Q: Which surface of the target does the binder cover?

A: The target is a secreted frizzled-related protein 5-like protein from Carnivora. The site spans a helix and the neighbouring strands and loops. Every structure and every verdict on binding here is computed, and none is measured.

Q: The target's sequence is: MALCHDIGYTEMRLPNLLDHDTAAEALQQSVSWLPLLARECHPDARLFLCSLFAPVCLDRVIYPCRSLCEAVQASCAPIMACYGYPWPAILHCGRFPAGHGLCVAALSNGSRLGRPLPQASCRDCELQDARSSKEVLDALCASDFAVKVRLSRCNGSSFGLSDCHLDSRLEVLKAGPLPAVELAPTLRRWLQLDATCVHNLLRGRHAGTYVLSGEVQGPRLLVTTAYVWSQGHRHLQLAVRRWHHHQCPE

The starting binder, a helical minibinder, is: SSEVERVARKLRELARLARSALERARRNKGLVSEREFERIQEKALDYIFEGKELAWDVEDEEDRERIERLVKEADRYEQQLYVRLHL

Predicted structure:
Amino acid sequence: MALCHDIGYTEMRLPNLLDHDTAAEALQQSVSWLPLLARECHPDARLFLCSLFAPVCLDRVIYPCRSLCEAVQASCAPIMACYGYPWPAILHCGRFPAGHGLCVAALSNGSRLGRPLPQASCRDCELQDARSSKEVLDALCASDFAVKVRLSRCNGSSFGLSDCHLDSRLEVLKAGPLPAVELAPTLRRWLQLDATCVHNLLRGRHAGTYVLSGEVQGPRLLVTTAYVWSQGHRHLQLAVRRWHHHQCPE
Amino acid sequence: SSEVERVARKLRELARLARSALERARRNKGLVSEREFERIQEKALDYIFEGKELAWDVEDEEDRERIERLVKEADRYEQQLYVRLHL
Repeated sequence: MALCHDIGYTEMRLPNLLDHDTAAEALQQSVSWLPLLARECHPDARLFLCSLFAPVCLDRVIYPCRSLCEAVQASCAPIMACYGYPWPAILHCGRFPAGHGLCVAALSNGSRLGRPLPQASCRDCELQDARSSKEVLDALCASDFAVKVRLSRCNGSSFGLSDCHLDSRLEVLKAGPLPAVELAPTLRRWLQLDATCVHNLLRGRHAGTYVLSGEVQGPRLLVTTAYVWSQGHRHLQLAVRRWHHHQCPE
Repeated sequence: SSEVERVARKLRELARLARSALERARRNKGLVSEREFERIQEKALDYIFEGKELAWDVEDEEDRERIERLVKEADRYEQQLYVRLHL
């Protein structure tokens, strides 16, 4: 179970604390949480989820401490809410012990890896309406990357590996700090990890071509601006056509 | 296919219109109005868009290469129209 890699024990209790009856069921369900963990919203989020999916096999049930649940919820629930996913009822912190007896406690007082957490972006992933080609060019100038891509309809998986498809043909407008060959794979990871924003972009559509731009945060993309690439979007068309000759202001 | 041929005809028509207008304007700047250049540029943007979208969908490599070549030629003329109108 990738969620619990290197946790220091080889046996787990079944049913687990999420009522999964088999290791196969627990494994299958755990995959849906990997996108949230990739957001790195809390250093102990993996410990918390792992304690529920693969509890240690002891004489008594060992729950996460309520304080661990509350810490993870406080840091991660706002990011989940940004993507349209409320904190699940089965993870309500009131079901966990408040410090009586043995429970799994937080291991860190701060960032464990020393990496900055990605800045949580609750920016509306709604489509932008370009009022002028200058507005589009300014947005491209302010971004770290920009691509023109075709996105396919995603299945409605919340945090799992969605069936969102990036057409193999994409146009790189601005590669930024990433090598151009890495943009397509990195964007495919974004499609899987940012399912709420992708769902909002594709709402009511079966397929579409878009201009996407945003920030590069280490190995990850944060899409902050999206336009529909259509025949009626003349300002966007003009901006994209003029982009490679455009000189951005300092 | 018939869609490929239809779009190809549009792109060839555009190239002829743009070339003629640009050649007339080179000889005498007043022979082509700004309104005529704007109309040709708008048509160019429409047909280039149509050609680029078709090239993304066409699976036959020969048809795709044909459309892409016509789009590239139309794109070059549109750039000249843009320069003429704005620079």

Each candidate is compared with the parent, the best design so far. What does R64I/Y82R do in the binder's third helix?

A: The starting binder has no reliable docked position, so neither old residue has known partners. This candidate is less likely to bind, by the model. It remains unplaced, leaving no contacts to explain why.

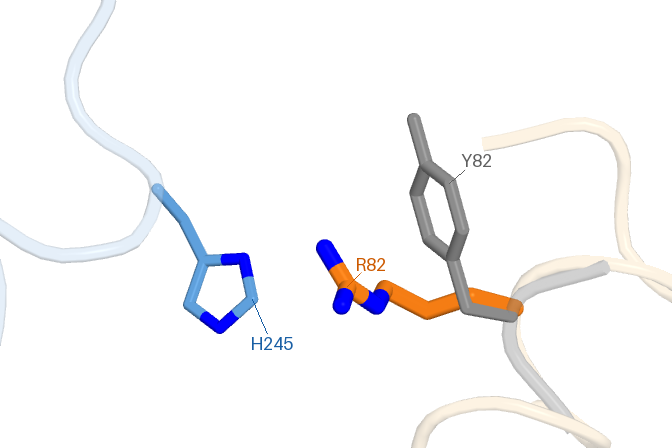
Y82R near target His245, with the old binder overlaid on the new pose, the old side chain gray, the new one orange and target residues blue. These views use one predicted model apiece and draw its polar contacts as dashes; the description keeps to bonds found in a majority of the models.

Q: And Q41D/L45S, in the second helix?

A: Gln41 and Leu45 have no assignable contacts. Predicted binding is about unchanged, so the parent stays. A pose does emerge, with Asp41 forming salt bridges to target Arg241 and Arg242, and Ser45 hydrogen bonding to Arg241, but these bring no net gain.

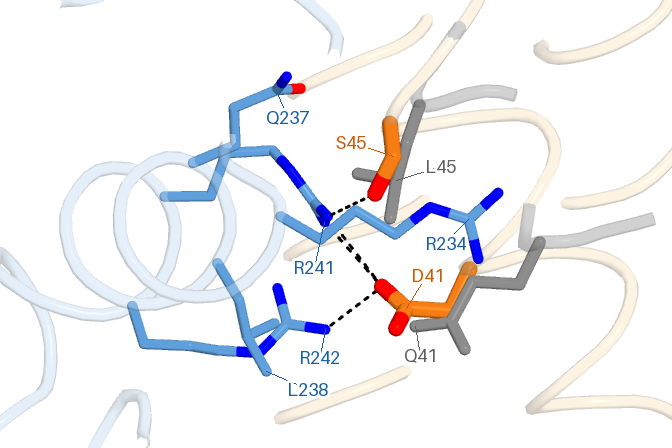
Q41D/L45S with target Arg234, Gln237, Leu238, Arg241 and Arg242.

Q: What about F49Q/E53D, further along that helix?

A: The partners of Phe49 and Glu53 are unknown in this parent. The edits are predicted to diminish binding. Losing an aromatic ring may matter, but no trustworthy pose supports that idea.

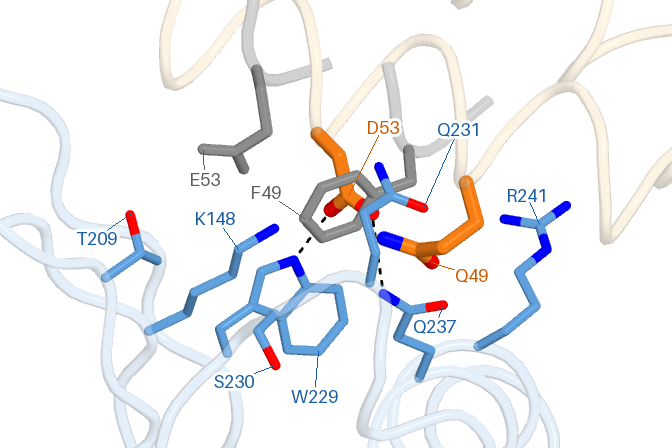
F49Q/E53D with target Lys148, Thr209, Trp229, Ser230, Gln231, Gln237 and Arg241.

Q: How does I48K/E78F fare?

A: Ile48, in the second helix, and Glu78, in the third, also lack defined partners. The pair is predicted to destabilize the complex, and docking stays uncertain.

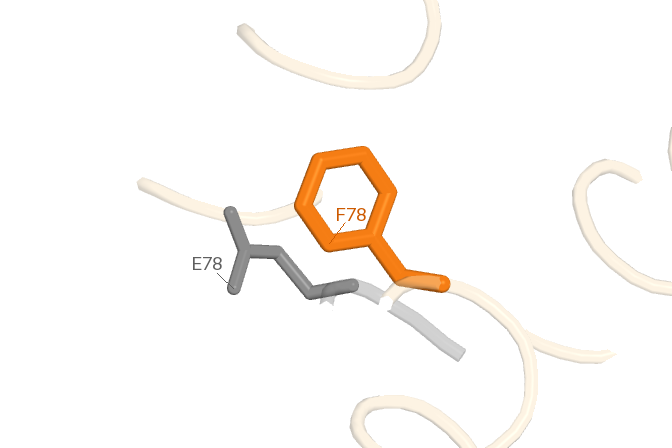
E78F, with the old binder overlaid on the new pose and no target residue close enough to draw.

Q: Suppose the charge at 78 is reversed, in K52H/E78K?

A: Second-helix Lys52 cannot be placed against the target either. By the model, binding becomes less likely, with no dependable pose to inspect.

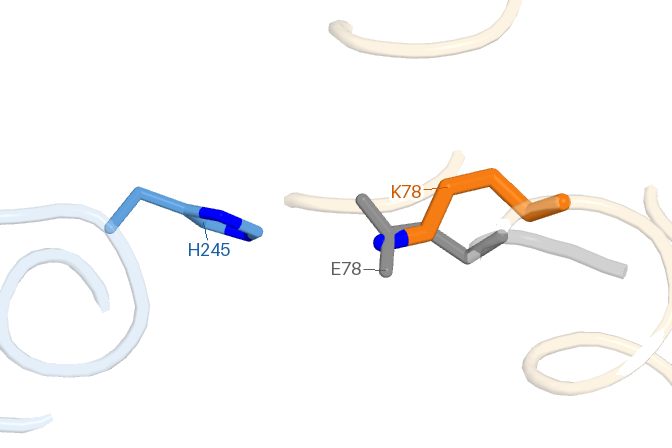
E78K near target His245, with the old binder overlaid on the new pose.

Q: And D46M/E78W?

A: This swaps two acids without established contacts, second-helix Asp46 and Glu78, for hydrophobic residues. It is predicted to diminish binding, and the binder still finds no clear position.

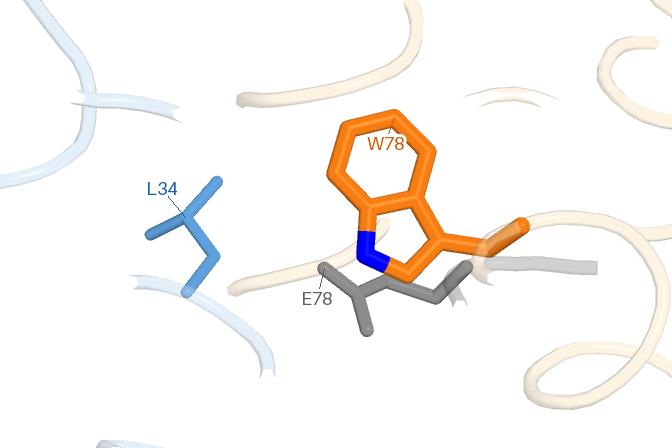
E78W near target Leu34, with the old binder overlaid on the new pose.

Q: What comes of V58I/E78R?

A: Val58 sits in a binder loop, its contacts as uncertain as those of Glu78. A less stable complex is predicted, again without a settled pose. Every candidate replacing Glu78 has fallen behind, hinting that the acid helps, although each carries another edit.

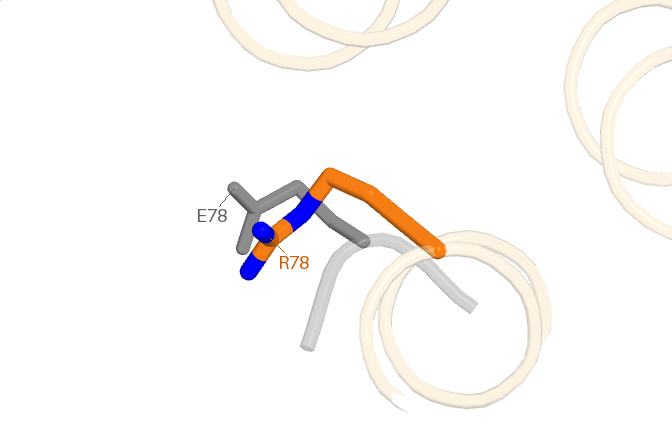
E78R, with the old binder overlaid on the new pose and no target residue close enough to draw.

Q: What about Q41L/Q79N?

A: These replace glutamines with no known partners in the second and third helices. The candidate is far more likely to bind, by the model, and becomes the parent. It docks convincingly, yet Leu41 only grazes target Arg242, and Asn79 brushes Arg241 and Arg242. Such light contacts hardly explain the gain. The edits may instead help the neighbouring side chains settle onto the target.

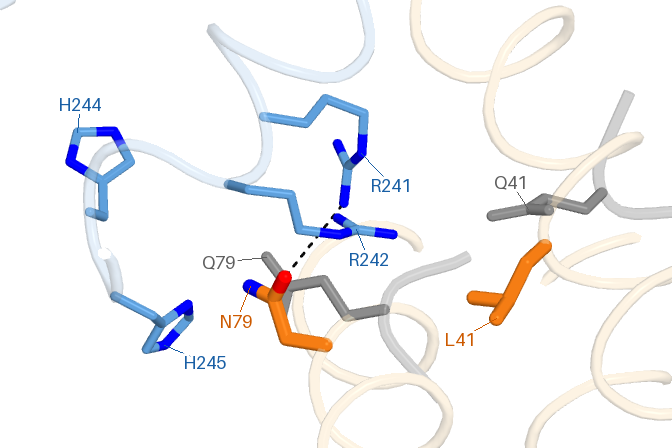
Q41L/Q79N with target Arg241, Arg242, His244 and His245.

Q: From that parent, what does L41I/F49M do?

A: Leu41 skims target Arg242, while Phe49 rests against Trp229, Ser230, Gln231 and Gln237. The edits are predicted to destabilize the complex severely, and the pose is lost. Flexible methionine may fit that patch less well than a flat ring, though beta-branched isoleucine could also disturb the helix.

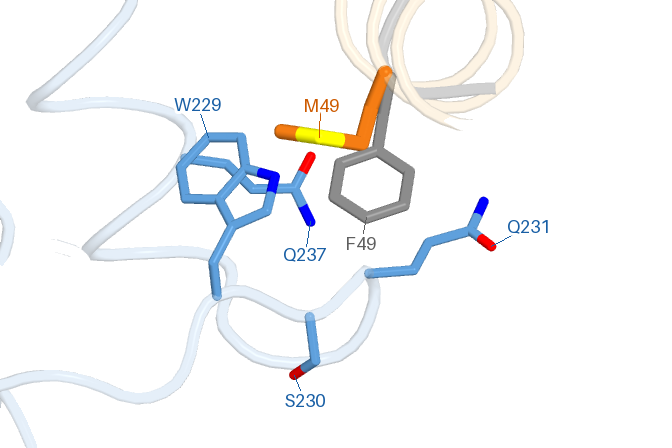
F49M overlaid on the parent's pose, with target Trp229, Ser230, Gln231 and Gln237.

Q: And E53D/W56Y?

A: Glu53 forms salt bridges with target Lys148 and Arg150 and hydrogen bonds to Trp229. Trp56, also in the second helix, lies against Lys148, Val149, Arg150 and Arg169, with a backbone hydrogen bond to Arg169. Binding is far less likely, by the model, and no reliable pose survives. Both replacements are smaller, so shorter reach or reduced packing could be responsible.

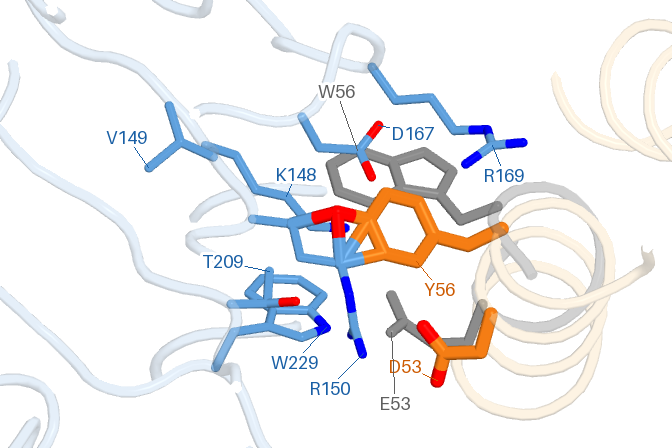
E53D/W56Y with target Lys148, Val149, Arg150, Asp167, Arg169, Thr209 and Trp229.

Q: What happens with S2E/L87Q, at the binder's two ends?

A: Neither Ser2 nor Leu87 touches the target consistently. The pair is predicted to boost binding and is carried forward. The new residues make no lasting contact either, and binder Arg64 now approaches the like-charged target Arg169, so the contacts do not account for the improvement.

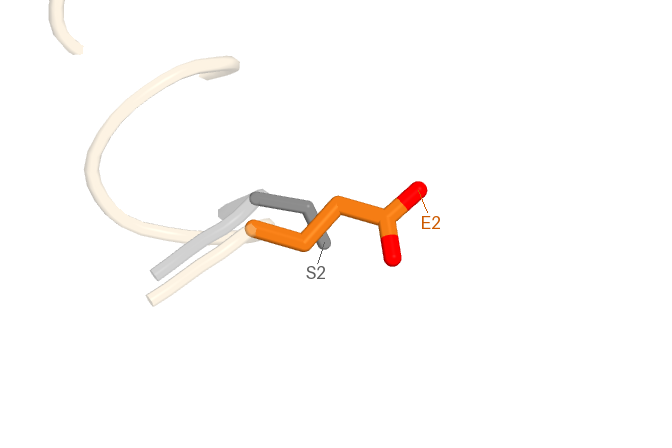
S2E, with no target residue close enough to draw.

Q: And L31G/R84E?

A: Leu31, in a loop, and Arg84, in the third helix, have no regular target partners. These edits are predicted to stabilize the complex, giving a new parent. Both positions remain out of steady contact, but the interface shifts. Binder Leu41 now meets target Leu238, and Leu45 meets Gln237. Binder Lys52 trades its closeness to Arg241 for a salt bridge with Glu171, while Glu53 loses its hydrogen bond to Trp229. Glycine may ease the loop's turn, and a more negative binder may suit this basic surface.

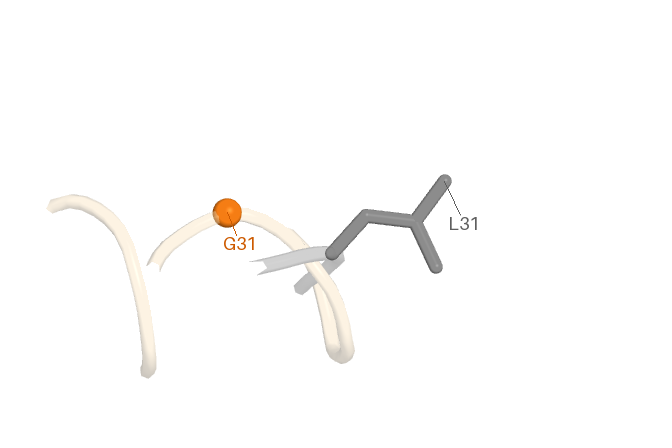
L31G, with no target residue close enough to draw.

Q: What does W56E/N79Q do?

A: Trp56 now covers target Lys148, Val149, Arg150, Arg169 and Leu170 and keeps its backbone hydrogen bond. Asn79 hydrogen bonds to Arg242 and leans on His245. The candidate is predicted to diminish binding sharply. Glu56 pairs with Arg150 but retains packing only against Arg169, while Gln79 hydrogen bonds to Arg242 and the backbone of Arg241. Binder Lys52 and Glu53 lose their salt bridges, and Phe49 leaves Gln237. A new charge pair probably cannot replace the broad indole ring.

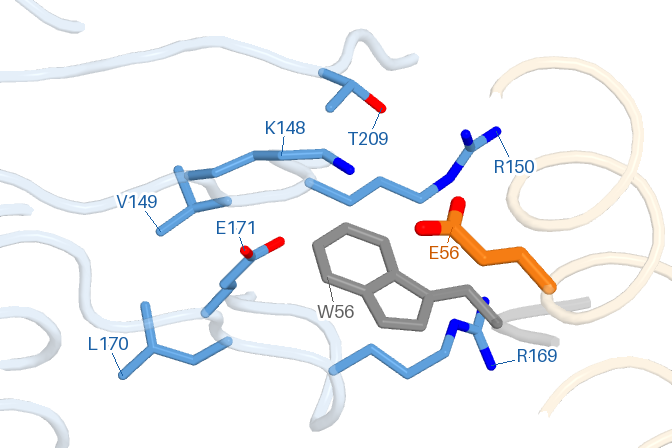
W56E with target Lys148, Val149, Arg150, Arg169, Leu170, Glu171 and Thr209.

Q: How about E53Q/R64D?

A: Glu53 pairs with target Arg150, and third-helix Arg64 sits near Arg169. The model makes binding far less likely, and the pose dissolves. Removing an apparent repulsion thus guarantees nothing. Arg64 might support the binder's fold, but the two edits cannot be separated.

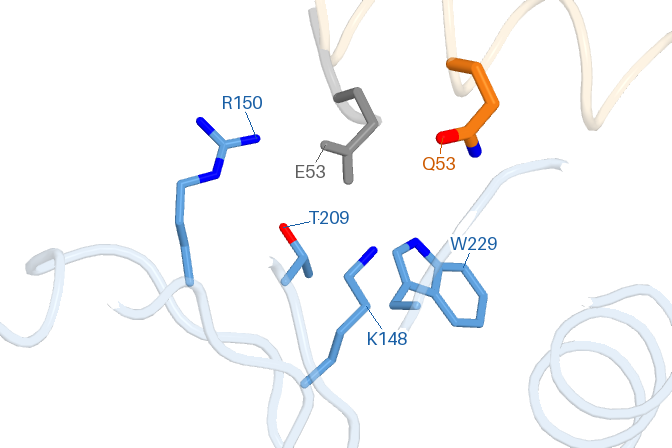
E53Q overlaid on the parent's pose, with target Lys148, Arg150, Thr209 and Trp229.

Q: And E53N/N79Q?

A: Glu53 has its salt bridge to target Arg150, and Asn79 contacts Arg242 and His245. Predicted binding holds roughly level, and the parent is kept. Asn53 only just reaches Arg150, and Phe49 slips off Gln237. Gln79 keeps both of the asparagine's partners and adds a hydrogen bond to the backbone of Arg241, which may compensate. The salt bridge therefore looks dispensable here, and the tolerance of Gln79 points to W56E as the main cause of the loss in W56E/N79Q.

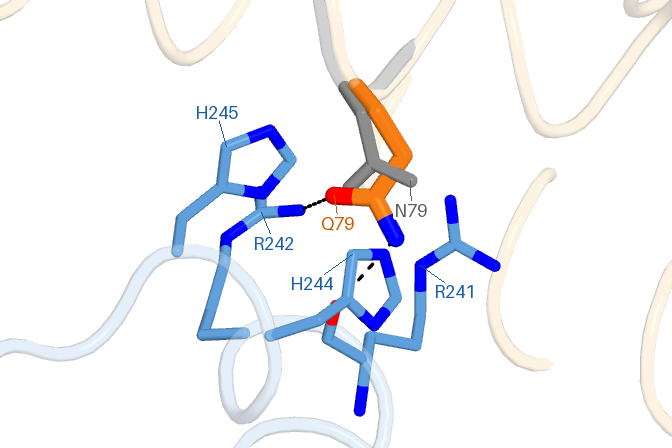
N79Q with target Arg241, Arg242, His244 and His245.

Q: Which design is best overall?

A: The one carrying S2E/L31G/Q41L/Q79N/R84E/L87Q, which docks confidently and is far more likely to bind than the start, by the model.

Its sequence is: SEEVERVARKLRELARLARSALERARRNKGGVSEREFERILEKALDYIFEGKELAWDVEDEEDRERIERLVKEADRYENQLYVELHQ

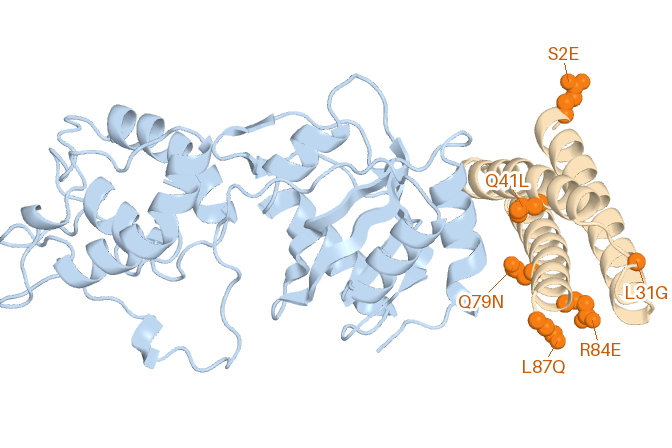
The final complex, with the target pale blue, the binder pale orange and side chains that differ from the start as orange spheres.

Q: What does this target want from a binder?

A: The predictions favor a hydrophobic stripe on the binder's second helix. Trp56 covers the patch around target Val149 and Arg169, Phe49 lies by Trp229, and Leu41 and Leu45 meet Leu238.

Around that stripe, they favor acids facing the target's arginines: binder Glu42 and Asp46 at Arg234, Glu53 and Asp57 at Arg150, and Asp75 and Glu78 at Arg241, with Glu78 also reaching Arg242. Binder Lys52 complements target Glu171. Position 79 accepts either amide side chain, with Tyr82 and Val83 packing nearby against target Arg242 and His245.

Most of these preferences rest on modelled contacts or paired edits. With that caution, the predictions argue against shrinking the aromatics at 49 and 56, replacing Glu78 or Arg64, and trading broad packing for a salt bridge.